# Working on a tyrosine, arginine and loop surface of an I42-family inhibitor

The surface to be covered here is chemically mixed. Greasy and aromatic side chains sit beside positive charges, and a flexible-looking loop offers mostly backbone. A binder has to bury the first, answer the second and find hydrogen bonds on the third, all with one small helical protein. The target is a protease inhibitor I42 family protein from a Bacteroidales bacterium, and the binder is a 91-residue minibinder. Nothing here was measured in a laboratory: structures and outcomes alike come from a structure prediction model.

Target sequence: MKKILFLGALFLMMVGCKSQKEMVSLDKQTNEVTLKKGQTVEIAFTTNASLGYWWTLANKDEITVVDSVDNRYERTAPEGMVGAASNRYWKFQAVKKGTETLHFVYARDKVEETTIKTRDVVVTVK

Starting binder sequence: QKLKVTSKDVLKEFDKNEELRKQADKMLKEAAGTEEGLETAMSFFIILAGLLVAYKKGLISEEQAKMYTEKLFSANAEQIKEMMEEFFGPQ

Folding the sequences together gives this model.
């Protein structure tokens, strides 16, 4: 009985520690992150799509150290309200050791002429 | 005065006006050095498109459209925020 309770407590401590470090959150001003393989990062953007501008990952076909695993939109105002900005959260999972840059563009389409802002996030996977 | 226009109407008006789109692409890019600058410039073009929609729908008169446009072109960042709230509701 003592050994079973001791092993149960040890297992719960190991599980708790692991889950505490599974996701990293990047705010809108932070552009560097270091992850262990298997960890995720959630990257926050302010998006105002009222005039049709959106964030996209311009080099998605070239990145290999992370995978995009979720992309969610958080409305901050009633649906249909003119002019409301939204929060957008892009989640990536570290899958391969290395360092790569995620090149995000804020544009009406994917061409340079309509790009109004860019954001580069350097991800290091150890 | 709340302009009774929808976000869909504003986007449509902006999309069909090539000259307005070209000016917005340029000015938003120039303002994007700060979050506040980008927000203010975005709001400026949203208000302008909203006024065009409201005028075309007969929700405001020609005189109101001229007055609001002059106010917009002379507005600072705080005044643009006030116009956004006045025209479209709390942000």
């Amino acid at each position: 009985m003592k050994k079973i309770l001791f092993l149960g407590a040890l297992f719960l401590m190991m599980v708790g520690c692991k889950s505490q470090k599974e996701m990293v959150s990047l705010d809108k001003q932070t552009n560097e992150v270091t992850l262990k393989k298997g960890q995720t990062v959630e990257i926050a953007f302010t998006t105002n799509a009222s005039l049709g501008y959106w964030w996209t990952l311009a080099n998605k076909d070239e990145i290999t150290v992370v995978d995009s695993v979720d992309n969610r939109y958080e409305r901050t105002a009633p649906e249909g309200m003119v002019g409301a900005a939204s929060n957008r959260y892009w989640k990536f999972q570290a899958v391969k050791k290395g360092t790569e840059t995620l090149h995000f563009v804020y544009a009406r389409d994917k061409v340079e002429e309509t790009t109004i802002k860019t954001r580069d996030v350097v991800v290091t996977v150890k | 005065q709340k302009l009774k226009v929808t976000s869909k109407d504003v986007l449509k008006e902006f999309d069909k006006n090539e000259e307005l789109r070209k000016q917005a692409d340029k000015m938003l890019k120039e303002a994007a050095g700060t979050e506040e600058g980008l927000e203010t410039a975005m709001s400026f073009f949203i208000i302008l498109a909203g006024l065009l929609v409201a005028y075309k729908k007969g929700l405001i008169s020609e005189e109101q459209a001229k007055m609001y446009t002059e106010k917009l072109f002379s507005a600072n960042a705080e005044q643009i925020k006030e116009m956004m709230e006045e025209f479209f509701g709390p942000q």

On the target, L51, Y53, Y106 and I116 form the nonpolar and aromatic part of the site. R108 and K117 bring positive charge, and the loop from P78 to A84 adds M81, V82 and exposed backbone. The starting binder lays helices 1, 2 and 3 over the first two groups and helix 5 along the loop. Each design below is compared with the template, meaning the best design so far.

## Helix 4, the N-terminal loop and helix 5

The first edit is F73K, on binder helix 4. F73 has no steady contact with the target. The edit is predicted to be advantageous, and F73K becomes part of the template. K73 does not reach the target either, and binder L38 loses its contact with target Y106, so the contacts do not explain the gain. If this position faces water, a charged side chain would suit it better than a greasy ring, but that is only a guess.

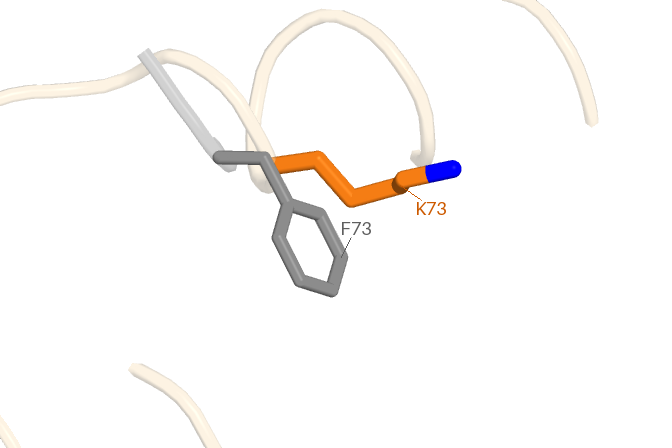
F73K on the binder, with the old side chain gray and the new one orange; no target residue (blue) is close enough to be drawn. Dashes in these pictures mark polar contacts in a single prediction; some don't hold up in repeat predictions, and the text doesn't count them.

The next design pairs K4N, in the loop before helix 1, with M84Q on helix 5. K4 has no steady target contact, while M84 rests against target G83. Together the edits are computed to be favorable, and both are carried forward. N4 still touches nothing steadily. Q84 lies against target M81, and its side chain hydrogen-bonds to the backbone of G83. Elsewhere, binder E35 gains a hydrogen bond to target T46, L38 regains Y106 and E85 meets M81, while S7 and V10 let go of V82. A polar side chain plausibly suits exposed loop backbone, though the pair was never split.

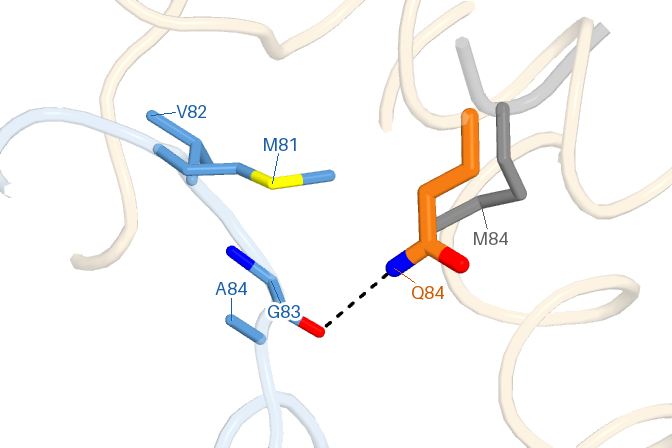
M84Q on the binder, beside target residues M81, V82, G83 and A84.

## Helices 2 and 3 around Y53, Y106 and K117

A24I changes a small residue on binder helix 2 that only grazes target Y53. Predicted affinity decreases sharply, and the template keeps A24. I24 makes the same light contact with Y53. Around it, binder E18 forms a salt bridge with target R108, and R21 hydrogen-bonds to Y53 and to the backbone of L51, but F14 loses Y53 and D25 loses T114. The likely reason is size: the bulkier side chain may disturb how the neighboring helices settle.

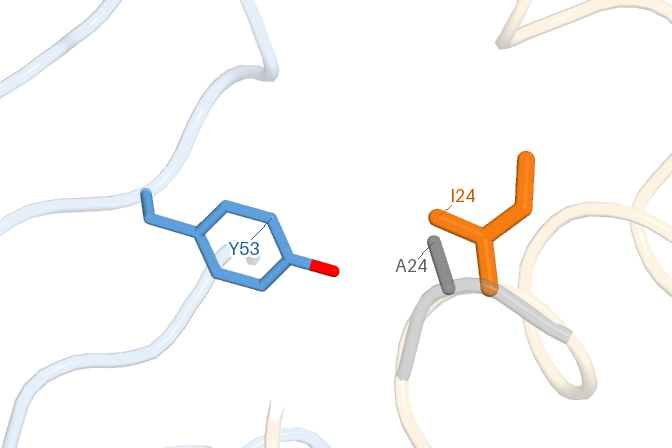
A24I on the binder, beside target residue Y53.

Two edits come together next: V5E, in the N-terminal loop, and L38I, on helix 3. V5 lightly touches target V82, and L38 rests against target Y106. The pair is predicted to be strongly damaging, and neither edit is kept. The model no longer places the binder with confidence, so there are no new contacts to interpret. Nor can the loss be assigned to one edit.

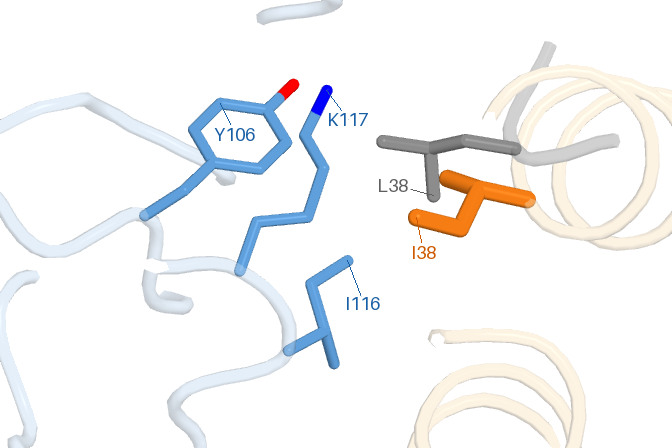
L38I on the binder, beside target residues Y106, I116 and K117.

A24M returns to the alanine that grazes Y53, this time with a long, flexible side chain. By the score this design is inferior, and A24 stays. M24 lightly touches target L51, Y53 and R108. Binder S7 gains a backbone-to-backbone hydrogen bond with G80, V10 reaches V82 and D25 lies against R108. In exchange, L11 loses L51, F14 loses Y53 and K29 loses I116. As with isoleucine, added bulk at this position seems to cost contacts made by its neighbors.

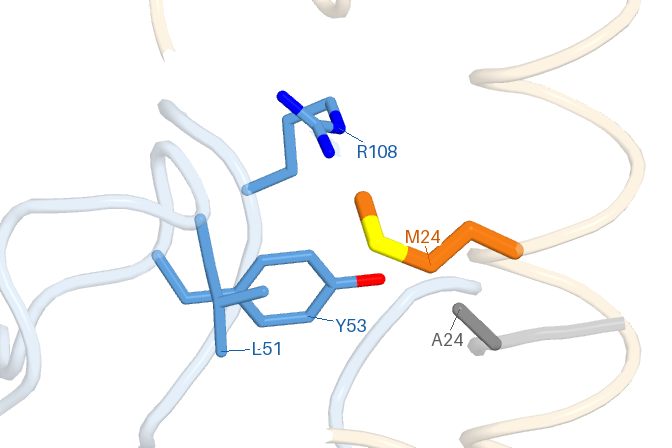
A24M on the binder, beside target residues L51, Y53 and R108.

E35D and L38F alter two positions on helix 3. In the template, E35 has a salt bridge with target K28 and a hydrogen bond to target T46, while L38 covers Y106. The combination is computed to be unfavorable and is set aside. D35 now pairs with target K117, and F38 spreads over Y106, I116 and K117. Binder S7 and V10 meet V82, and the Q91 side chain hydrogen-bonds to V82's backbone. Lost are the contacts of D25 with T114, A32 with K117 and M42 with Y53. The larger ring gains local contact, yet the whole design does not profit, and the two edits cannot be separated.

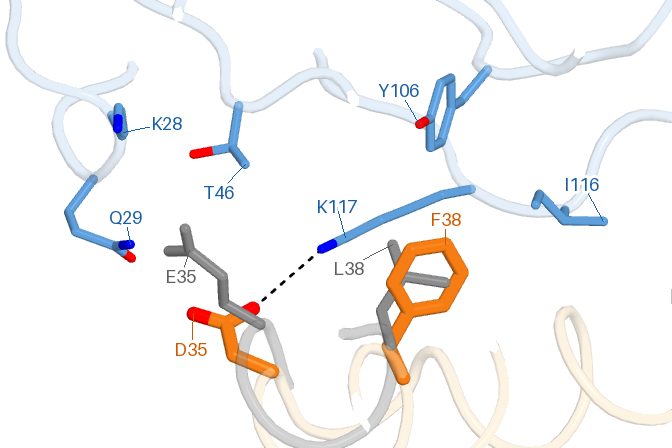
L38F and E35D on the binder, beside target residues K28, Q29, T46, Y106, I116 and K117.

## The V82 loop and the Y53–I116 patch

F88N sits on binder helix 5. F88 covers target V82 and shares a backbone-to-backbone hydrogen bond with it. The edit is predicted to be harmful, so F88 remains. N88 touches M81 and V82, and its side chain hydrogen-bonds to V82's backbone. Meanwhile L38 loses Y106, E85 loses M81 and P90 loses P78. A likely reason is that a small polar side chain covers nonpolar V82 less well than an aromatic ring, and the new hydrogen bond does not make up for it.

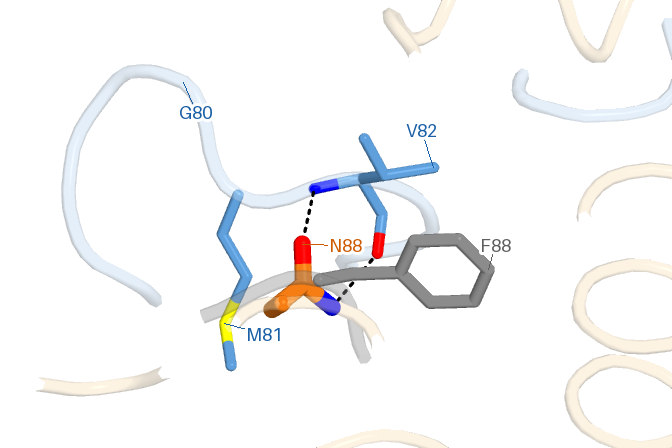
F88N on the binder, beside target residues G80, M81 and V82.

L28V shortens a nonpolar side chain on binder helix 2, where L28 reaches both target Y53 and I116. Predicted affinity falls by a large margin, and the template is unchanged. V28 keeps I116 but no longer reaches Y53. F14 also loses Y53, D25 loses T114 and A32 loses K117. The shorter side chain probably leaves part of the nonpolar patch uncovered.

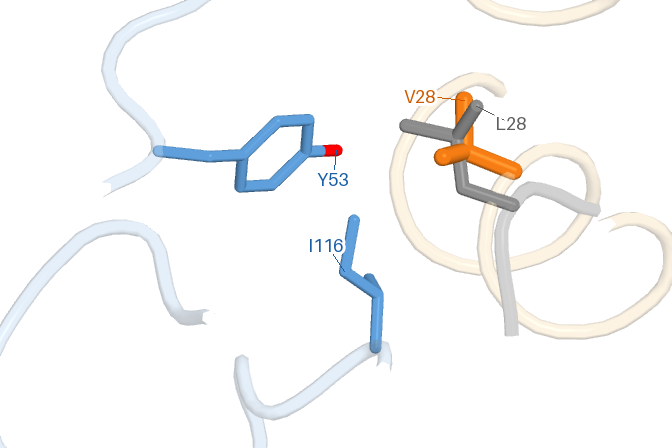
L28V on the binder, beside target residues Y53 and I116.

## L51 and R108

L11R puts a positive charge on binder helix 1, where L11 rests against target L51. The edit is predicted to be tolerated: the design scores about level with the template, which keeps L11. R11 lies along L51 and G52. Arginine has a long carbon chain before its charged end, and that may be enough to cover the target leucine.

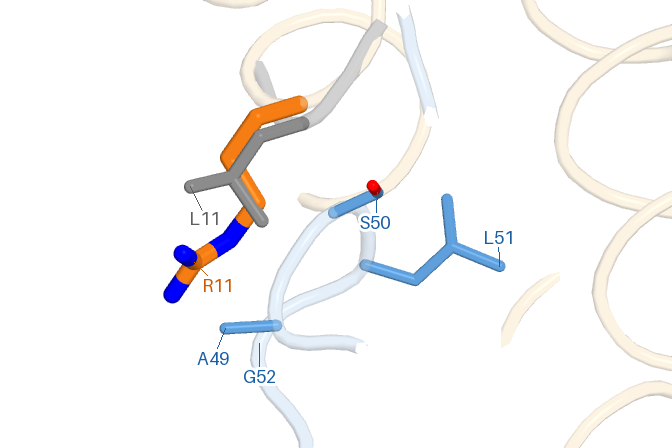
L11R on the binder, beside target residues A49, S50, L51 and G52.

D25L replaces a charged residue on binder helix 2. D25 hydrogen-bonds to target Y53, forms a salt bridge with R108 and touches T114. The exchange is predicted to be helpful, and D25L joins the template. L25 keeps only the contact with T114. Binder D15, on helix 1, now forms the salt bridge with R108; F14 also lies against R108, and M42 meets Y106, while R21 loses its contact with R108. It seems that R108 still has a negative partner, which may leave position 25 free to be nonpolar.

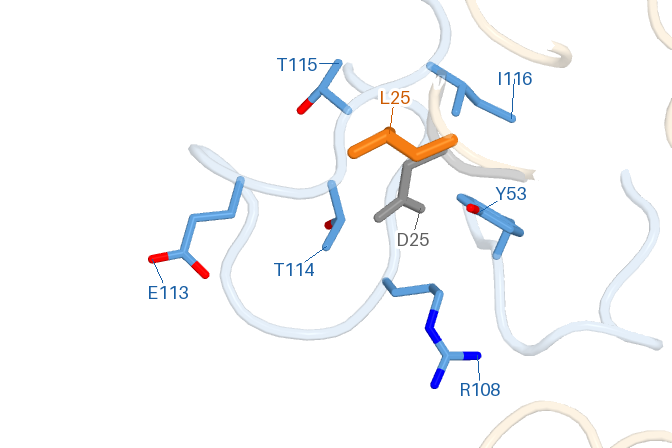
D25L on the binder, beside target residues Y53, R108, E113, T114, T115 and I116.

D15I removes the negative charge that pairs with target R108 in the current template. The edit is predicted to be severely damaging, and D15 stays. The model gives no trustworthy placement for this variant, so its contacts cannot be read. Isoleucine cannot offer R108 an opposite charge, which is the likeliest reason for the drop.

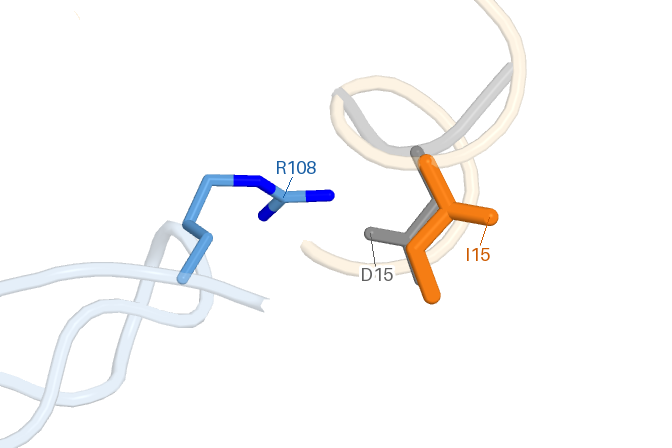
D15I, with the variant laid onto the earlier design's pose, beside target residue R108.

## The loop from N48 to G52, and V82

L11D returns to the helix 1 position that covers target L51, now with a short, negatively charged side chain. The design is far inferior by the score, and L11 is retained. D11 only brushes L51 and G52. The Q84 side chain gains a hydrogen bond to the backbone of V82, but A32 loses K117, and M42 loses both Y53 and Y106. Aspartate is probably too short and too polar to cover a leucine, unlike the longer arginine.

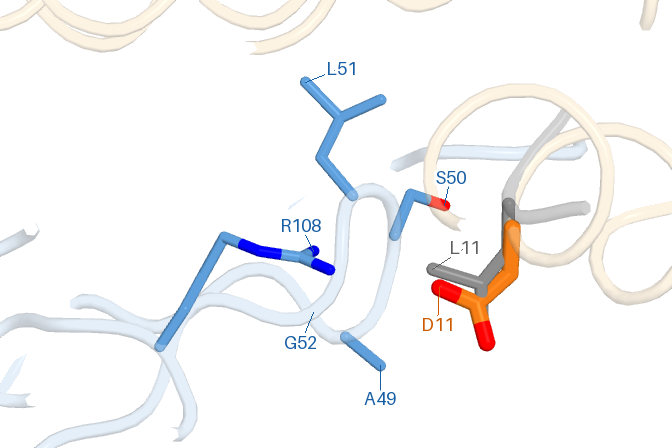
L11D on the binder, beside target residues A49, S50, L51, G52 and R108.

V10Y enlarges a helix 1 residue that lightly touches target S50, L51 and V82. It is computed to be highly unfavorable, and V10 stays. Y10 makes fuller contact with S50 and V82. Binder E39 hydrogen-bonds to N48, and the Q84 side chain does so to V82's backbone, while A32 loses K117 and P90 loses P78. These contacts do not account for so large a drop; the ring may simply be too big for the space.

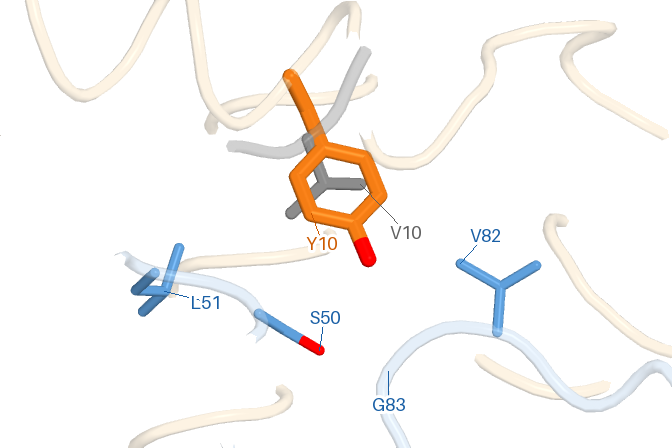
V10Y on the binder, beside target residues S50, L51, V82 and G83.

E35D appears again, now with I46D, also on helix 3. E35 hydrogen-bonds to target T46, and I46 rests against S50, L51 and G83. The pair is predicted to be harmful, and the template keeps both original residues. D35 again turns to K117. D46 hydrogen-bonds to N48 and S50 and touches L51 and V82. S7 gains contact and a backbone-to-backbone hydrogen bond with G80, and V10 meets S50, but L11 loses L51, F14 loses Y53 and A32 loses K117. A charge near L51 may be costly, though E35D could share the blame.

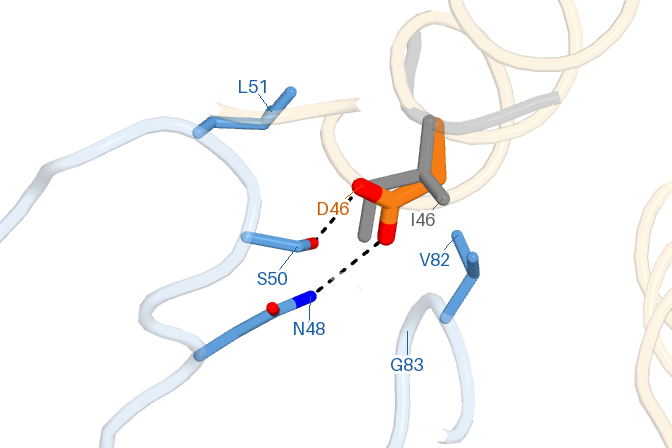
I46D on the binder, beside target residues N48, S50, L51, V82 and G83.

## L51, R108 and K117 again

F45Y adds a hydroxyl group to a helix 3 ring that lightly touches target L51. It is predicted to be harmless, with no real change in score, and F45 is kept. Y45 makes the same light contact. The two rings are close in size, which fits the level result.

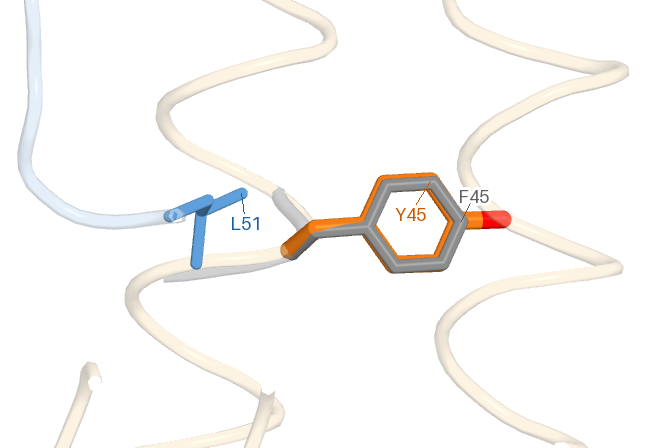
F45Y on the binder, beside target residue L51.

D15K reverses the charge of the helix 1 residue that forms the salt bridge with target R108. Predicted affinity decreases greatly, and D15 remains in the template. Once more the binder has no reliable modelled placement. Lysine would set like charge against R108, and isoleucine failed at this position too, so the negative charge itself appears to matter.

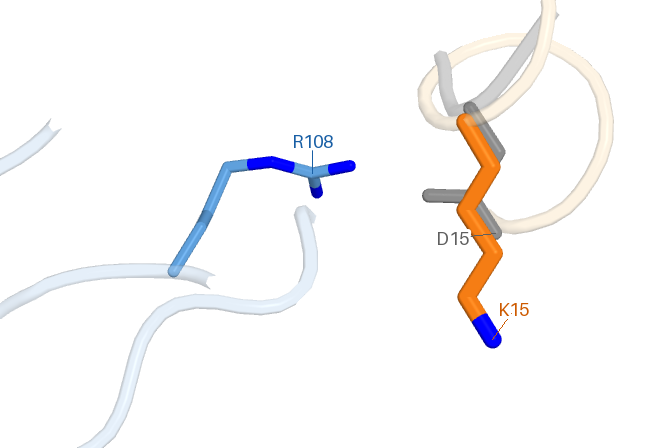
D15K, with the variant laid onto the earlier design's pose, beside target residue R108.

A32Y puts a large aromatic residue on binder helix 2 in place of an alanine that touches target K117. The edit is predicted to be damaging, and A32 is kept. Y32 has no steady contact with the target at all. The ring is probably too large to sit where alanine does.

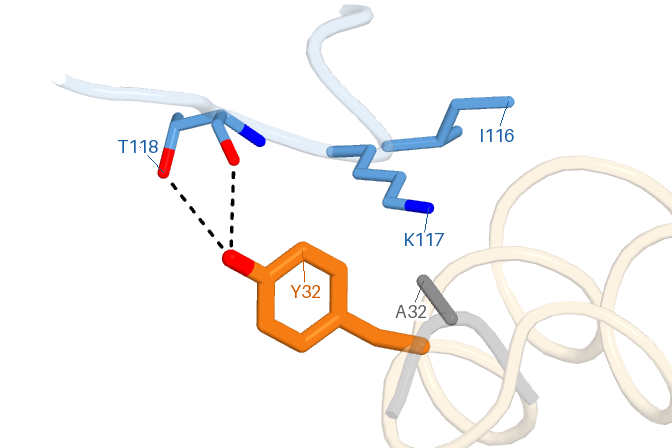
A32Y on the binder, beside target residues I116, K117 and T118.

The best design overall is therefore the one that gained D25L, which also carries F73K, K4N and M84Q. It is predicted to be far better than the starting design, and its modelled interface is confident.

Final binder sequence: QKLNVTSKDVLKEFDKNEELRKQALKMLKEAAGTEEGLETAMSFFIILAGLLVAYKKGLISEEQAKMYTEKLKSANAEQIKEMQEEFFGPQ

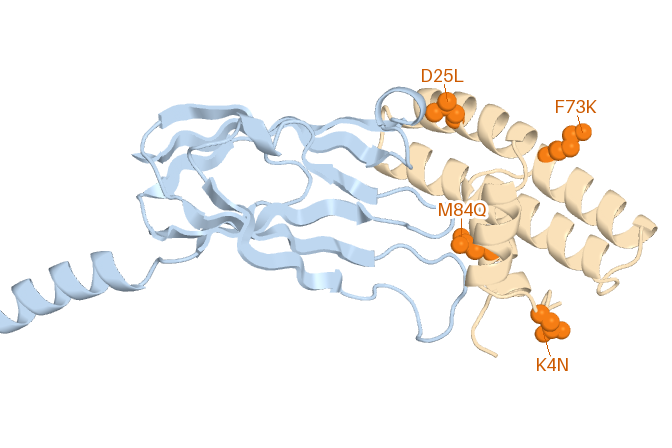
The whole final complex, with the target pale blue, the binder pale orange and the side chains that differ from the start shown as orange spheres.

## What this target wants from a binder

The predictions favor a nonpolar core with one well-placed negative charge. Opposite target Y53 and I116, binder position 28 wants the full length of leucine; valine falls short. Opposite L51, position 11 wants a side chain long enough to cover it. Leucine and arginine score alike there, while aspartate does badly.

Target R108 wants an acidic partner at position 15, where both a nonpolar and a positive residue are predicted to fail. With that partner in place, leucine at position 25, beside T114, is favored over aspartate.

Along the loop, position 88 favors phenylalanine against V82 over asparagine. Glutamine at 84 can hydrogen-bond to the backbone of G83, but its benefit was seen only together with K4N.

Bulk is best avoided at positions 10, 24 and 32, where every larger side chain tried scores worse. Leucine at 38, glutamate at 35 and isoleucine at 46 are sensible to keep, with less certainty, since they were changed only in combinations. The broader lesson is that a new contact is not a gain in itself: several edits add contacts or hydrogen bonds and still score worse, often as neighboring residues lose theirs.